# Minibinder mutations against a GspE N-terminal domain-containing protein

The target was the type II secretion system protein GspE N-terminal domain-containing protein from an Omnitrophica bacterium.

Target sequence: MVYSRREIISKKQLFGQILLKRGLITDEQLRDALEAQKKYGGVLGEILVKLGYLTERDVVVALIVQCGFPYIAVNKYDIDPKVLTLLSEEKAKQFNAIPLDKVGDVLSVVMANPLDIATIEEIEKITNCKVATFIATKTEIEEAIKRCYSKKE

Starting binder sequence: GITKERLEKIYDKFYKKVEEEKLTFEEALELMIEIMGEVIKEAKNEKEKTLVRRFLNRGDLFLNYKYPKEAGEKVEKAFDKLLKKIDKK

Predicted starting complex, target first:
């Protein structure tokens, strides 16, 4: 089962509202982050972390609890090398994502930003799979990419 | 013996049962734990242990995706115990 484009857009709109409602950020902090996003691009959660308004963990918890993205402790995974070849190391770094498993035509992918519709669509095109999205922190994913793609198997 | 093809068939039966019988999280977790217990006992060497660890990963992904509100820590604790059993063989 995978989220549709419309479902992801809805979750993206909900993410900012939930941060405000739970008092994790102020209206001013959200405006600062949205203004930075408009000017420089980028992912709202990452911008909020960069600005010091949230931690990476705060972003992940919000995405799990309020938007329904399942968390996976990717550092514990032994990923089949055949699955890793579906997405090159260069693309994995570019996308902040790593493939975990393929069952039929569904590819489970852990991403730092599961709200990035364009990246999900690119992964679907590259792999010819439907993507089931999981979340981990950017740091966890970077460490997993380093560990998994360096093994040469 | 344990092969990738056999584990995929076991997973397909598990998946179908969860979907067709509309199992609750607790029912699905208990069933997966039972399946993993049997599969772990059959693993004889490091190649088979690796296949079983990946099969456990697949179960973890499924349960977290299907039951995102219920899973989390309960699945983690159950599967950590199963991983320790695999590692001790």

All complexes were modeled, so the structures and binding outcomes are predictions rather than measurements.

## Arg54Gln

Arg54Gln was inferior by the score to the starting design, which remained the current lead. In the binder's third helix, Arg54 had formed a salt bridge with target Asp78 and rested against target Asp80. The variant could not be placed reliably, perhaps because a shorter, neutral side chain no longer complemented this acidic loop.

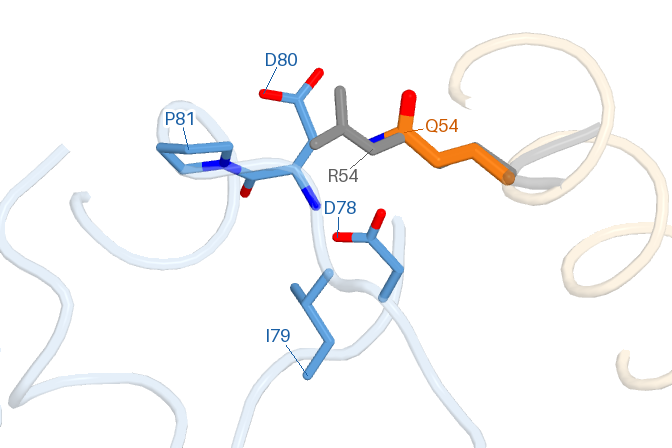
Arg54Gln overlaid on the earlier pose near target Asp78 and Asp80, with the old side chain gray, the new one orange and target residues blue. Throughout, dashed lines are the polar contacts of just the one model drawn; only those that persist from model to model count as bonds in the text.

## Arg58Thr

Arg58Thr scored about level with the current lead and was not kept. One helical turn beyond position 54, arginine had made a salt bridge with target Asp101, hydrogen-bonded to the Lys102 backbone and lain against Val103. Threonine offered only a hydrogen bond to Asp101. New contacts may have compensated: binder Tyr11 met target Val103, binder Leu61 met target Asp101, and binder Tyr65 hydrogen-bonded to the target's Tyr3 backbone.

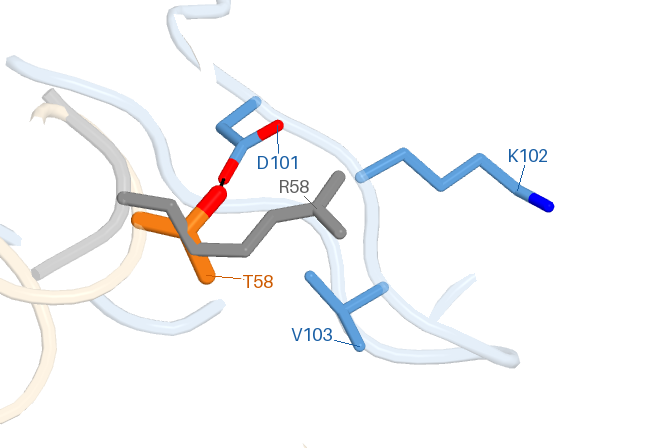
Arg58Thr beside target Asp101, Lys102 and Val103.

## Asn57Asp

The score rated Asn57Asp inferior to the current lead. Asn57, on the third helix, had leaned on target Tyr77 and hydrogen-bonded to the Asp78 backbone, whereas the variant had no dependable binding mode. Aspartate has a similar shape but lacks the amide's hydrogen-bond donor, and its charge probably suited the acidic loop poorly.

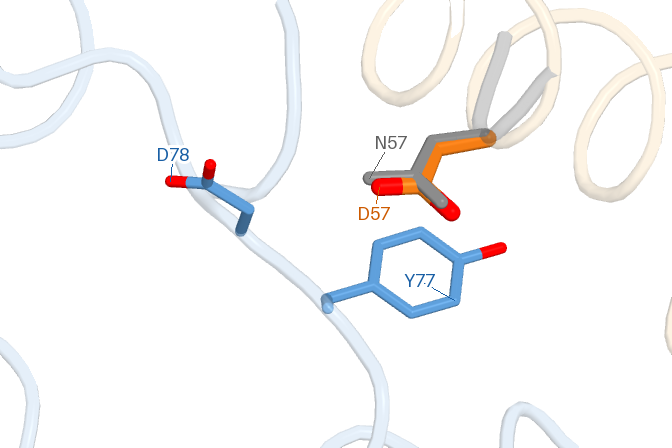
Asn57Asp overlaid on the earlier pose near target Tyr77 and Asp78.

## Leu61Val

Leu61Val also proved inferior by the score. From the third helix, Leu61 had nestled among target Ile72, Tyr77, Leu100 and Phe134. With valine, the binder's placement became uncertain. Although still hydrophobic, this shorter, beta-branched side chain may have left the pocket underfilled.

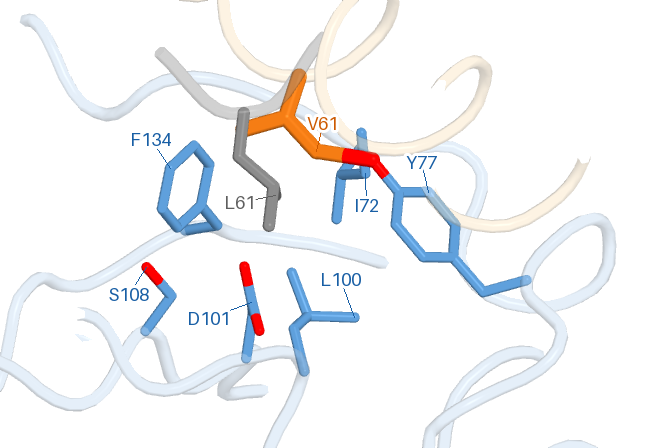
Leu61Val among target Ile72, Tyr77, Leu100 and Phe134.

## Leu61Glu

With Leu61Glu, the score was inferior to that of the current lead. No trustworthy arrangement emerged to replace leucine's hydrophobic contacts. Burying a carboxylate in this largely nonpolar pocket would mean stripping away its water with little in return, a likely reason for the decline.

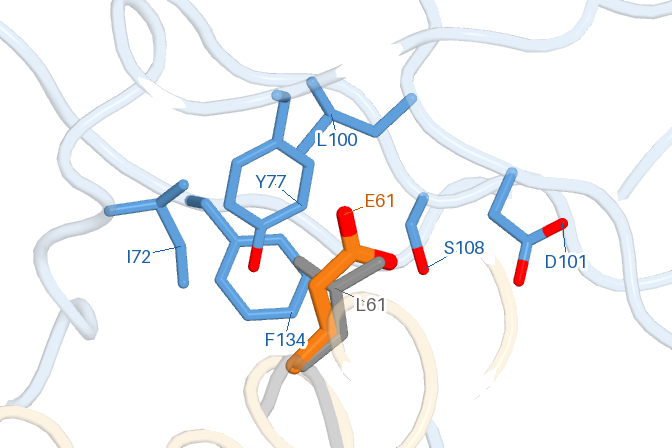
Leu61Glu overlaid on the earlier pose near target Ile72, Tyr77, Leu100 and Phe134.

## Arg58Tyr

The Arg58Tyr variant was inferior by the score. Arginine's contacts with the target's Asp101 to Val103 stretch gave way to a poorly defined complex. Since threonine had been tolerated, losing the charge was not a sufficient explanation. The bulky, rigid ring may have been hard to accommodate.

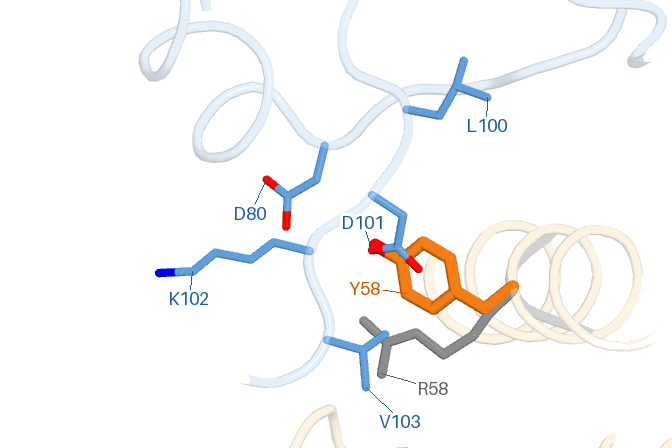
Arg58Tyr overlaid on the earlier pose near target Asp101, Lys102 and Val103.

## Glu76Gln

Glu76Gln was far superior by the score and became the current lead. Glu76, in the binder's fourth helix, had formed a salt bridge with target Lys76, while glutamine only grazed that lysine and target Ala73. The contacts did not explain the gain. Binder Asp80 already paired with the same lysine, so a second acid may have been unnecessary, and removing it might have eased repulsion from the target's nearby aspartates.

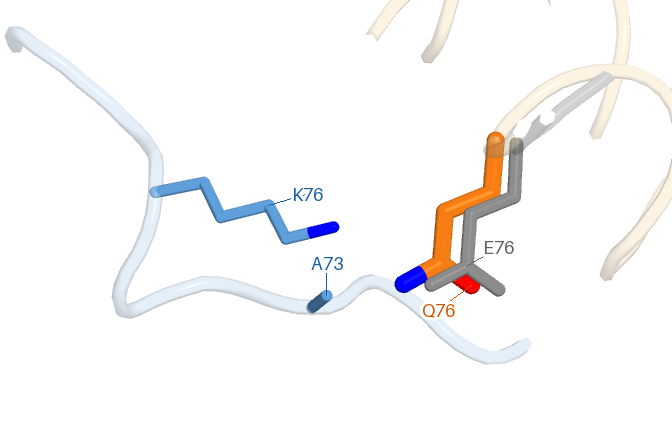
Glu76Gln beside target Ala73 and Lys76.

## Asp60Gly

Asp60Gly came out inferior by the score to the new lead. Asp60, on the third helix, had hydrogen-bonded to target Tyr77 and sat against it, but glycine merely brushed Tyr77 and Ile72. Binder Pro68 gained contact with target Pro70, while binder Lys4 lost its salt bridge to target Asp80. The missing polar interactions, together with glycine's tendency to loosen helices, could account for the result.

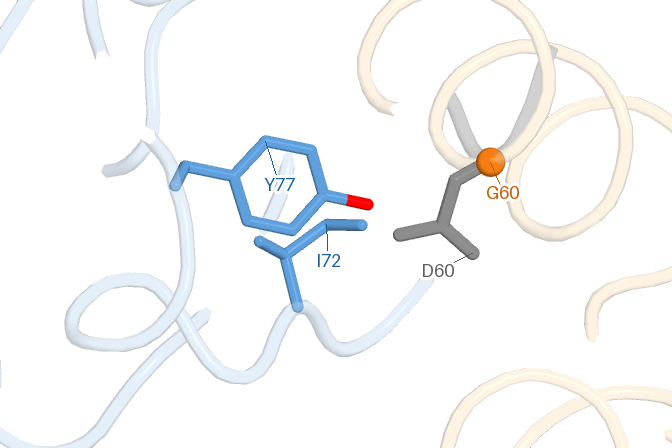
Asp60Gly beside target Ile72 and Tyr77.

## Leu61Phe

By the score, Leu61Phe was far inferior to the current lead. Leucine's fit among target Ile72, Tyr77, Leu100 and Phe134 was replaced by an unreliable docking, possibly because the ring was too large. Together with valine and glutamate, this suggested a pocket selective for shape as well as hydrophobicity.

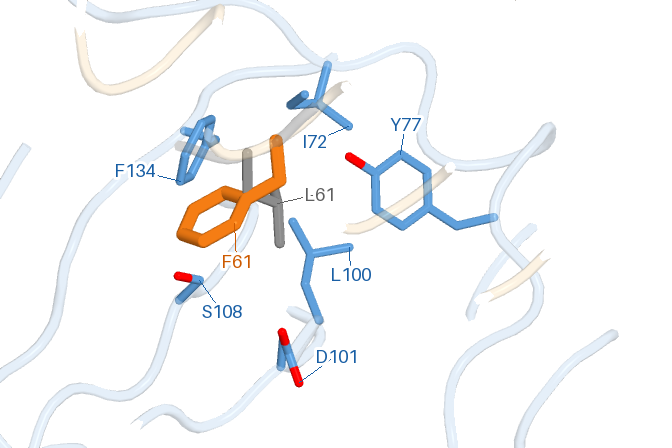
Leu61Phe among target Ile72, Tyr77, Leu100 and Phe134.

## Asn57Gln

Superior by the score, Asn57Gln joined Glu76Gln in the current lead. Glutamine preserved asparagine's contact with target Tyr77 and its hydrogen bond to the Asp78 backbone, and it also settled against Asp78. The extra methylene may have helped in this background by extending the side chain's reach while keeping a neutral amide.

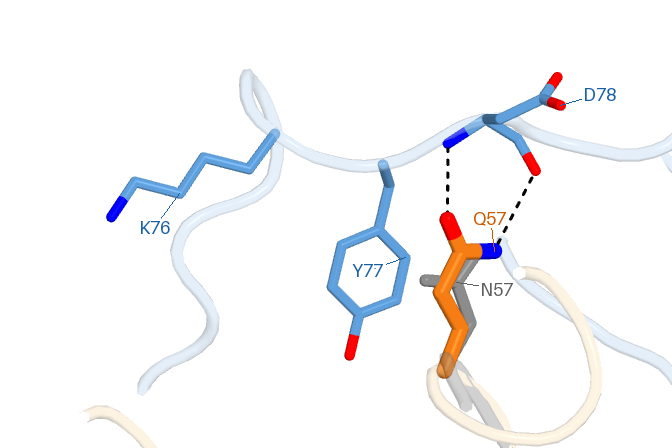
Asn57Gln beside target Lys76, Tyr77 and Asp78.

## Pro68Val

Pro68Val gave a score far inferior to the current lead's. In the binder loop after the third helix, proline had only skimmed target Gly68, whereas valine pressed against target Pro70. That added contact did not explain the drop. Proline's restricted backbone may have been holding the loop in a useful shape.

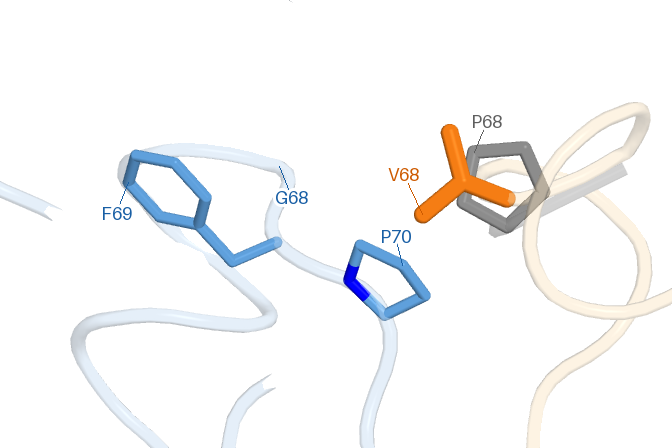
Pro68Val beside target Gly68, Phe69 and Pro70.

## Gly59Leu

The score ranked Gly59Leu superior, and it was carried forward with Asn57Gln and Glu76Gln. Neither glycine nor leucine at this third-helix position touched the target consistently. However, binder Phe79, on the fourth helix, now lay against target Lys76 and Tyr77. The effect was probably indirect: leucine favors helices more than glycine does, and may have steadied the fold or shifted the neighboring helix.

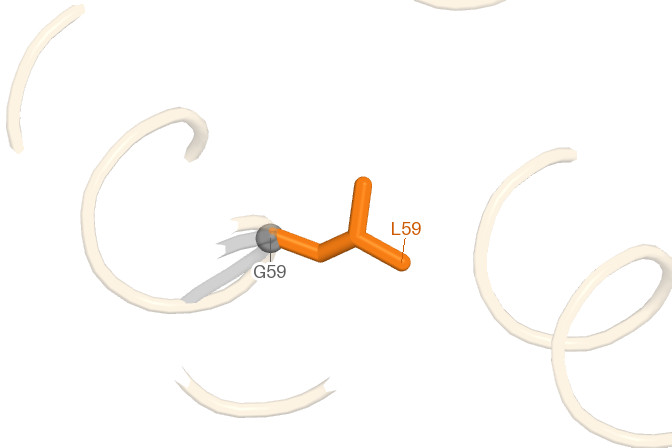
Gly59Leu, with no target residue close enough to be drawn.

## Gln57Glu

Gln57Glu was far inferior by the score. In the current lead, Gln57 had contacted target Tyr77 and Asp78, hydrogen-bonding to Tyr77 through its own backbone and also to the backbone of Asp78. Glutamate left the binding mode unresolved. As with aspartate earlier, exchanging an amide for an acid probably removed a donor and brought repulsion from the acidic loop.

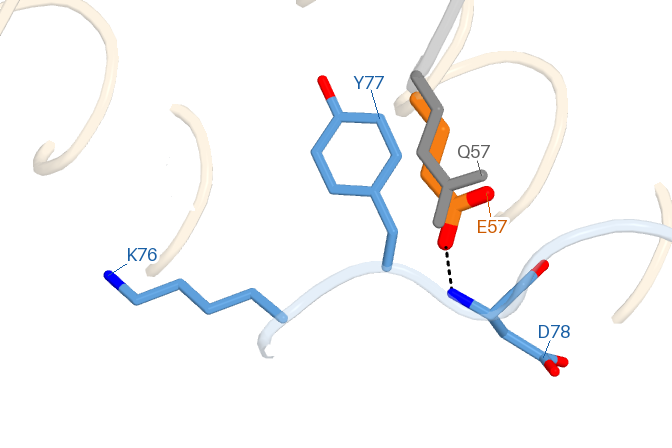
Gln57Glu beside target Lys76, Tyr77 and Asp78.

## Gln57Asn

The reversion Gln57Asn roughly tied with the current lead, so glutamine stayed. Asparagine retained the contact with target Tyr77 and the hydrogen bond to the Asp78 backbone, but lost glutamine's other interactions. Meanwhile, binder Arg54 closed in on target Asp78 and binder Asp60 on target Tyr77, perhaps making up the difference. Glutamine's earlier advantage was not evident with Leu59 present, suggesting that the amide mattered more than its length.

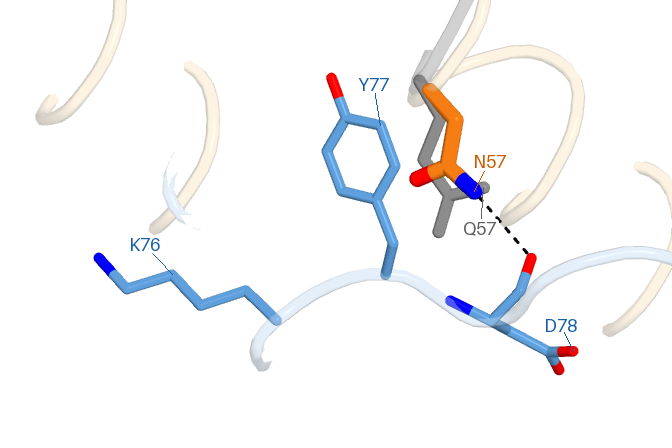
Gln57Asn beside target Lys76, Tyr77 and Asp78.

## Tyr65Phe

Tyr65Phe left the score essentially unchanged and was not adopted. Near the end of the third helix, tyrosine had rested on target Val2, Ala132 and Phe134. Phenylalanine kept these contacts and added target Met1 and Tyr3, while binder Asp60 drew against target Tyr77. The shared aromatic ring apparently sufficed without the hydroxyl.

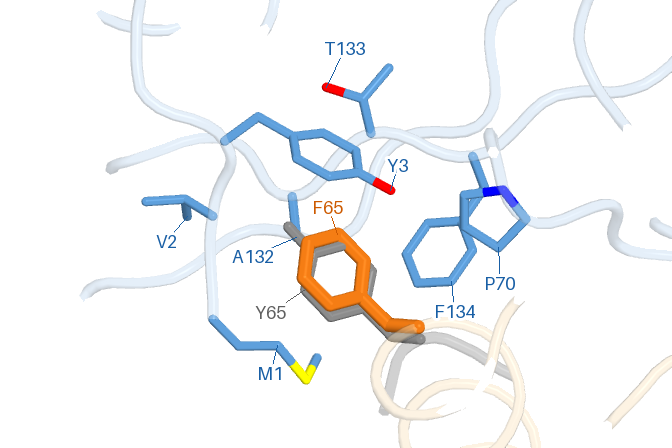
Tyr65Phe near target Met1, Val2, Tyr3, Ala132 and Phe134.

## The resulting design

The best design was Asn57Gln + Gly59Leu + Glu76Gln, far superior to the start by the score and with a confidently predicted interface.

Final binder sequence: GITKERLEKIYDKFYKKVEEEKLTFEEALELMIEIMGEVIKEAKNEKEKTLVRRFLQRLDLFLNYKYPKEAGEKVQKAFDKLLKKIDKK

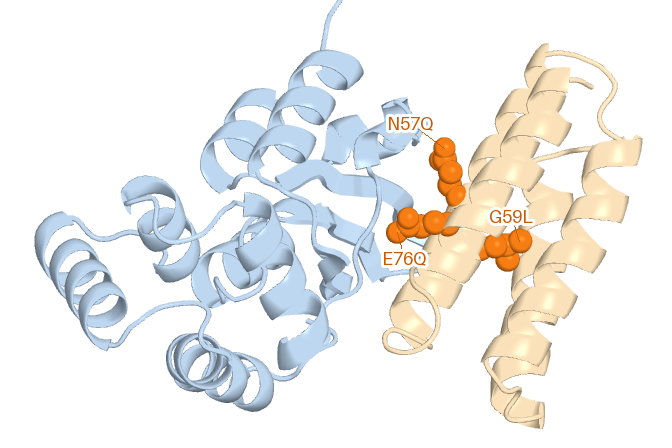
The whole final complex, with the target pale blue, the binder pale orange and the side chains of Asn57Gln + Gly59Leu + Glu76Gln as orange spheres.

## What this target wants from a binder

The predictions favored an interface carried by the binder's third helix, with Leu61 in the pocket formed by target Ile72, Tyr77, Leu100 and Phe134. The smaller, larger and charged replacements all fared worse. Nearby, binder position 65 accepted either tyrosine or phenylalanine against target Val2, Ala132 and Phe134.

Along the target's Tyr77 to Asp80 loop, the models preferred binder Arg54 for its salt bridges, a neutral amide at 57, and Asp60 hydrogen-bonded to target Tyr77. Facing target Asp101, binder position 58 took arginine or threonine. Binder Lys4, Tyr11, Asn64, Phe79 and Asp80 supplied further contacts but were never mutated.

Positions with little or no target contact also mattered, with the predictions favoring Leu59, Pro68 and Gln76 in the binder. They argued against acids at 57, glutamine at 54, tyrosine at 58, glycine at 60 and valine at 68. Extra contacts alone were a poor guide to predicted binding, since Glu76Gln gave up a salt bridge and improved greatly, while Pro68Val added packing and fell far behind.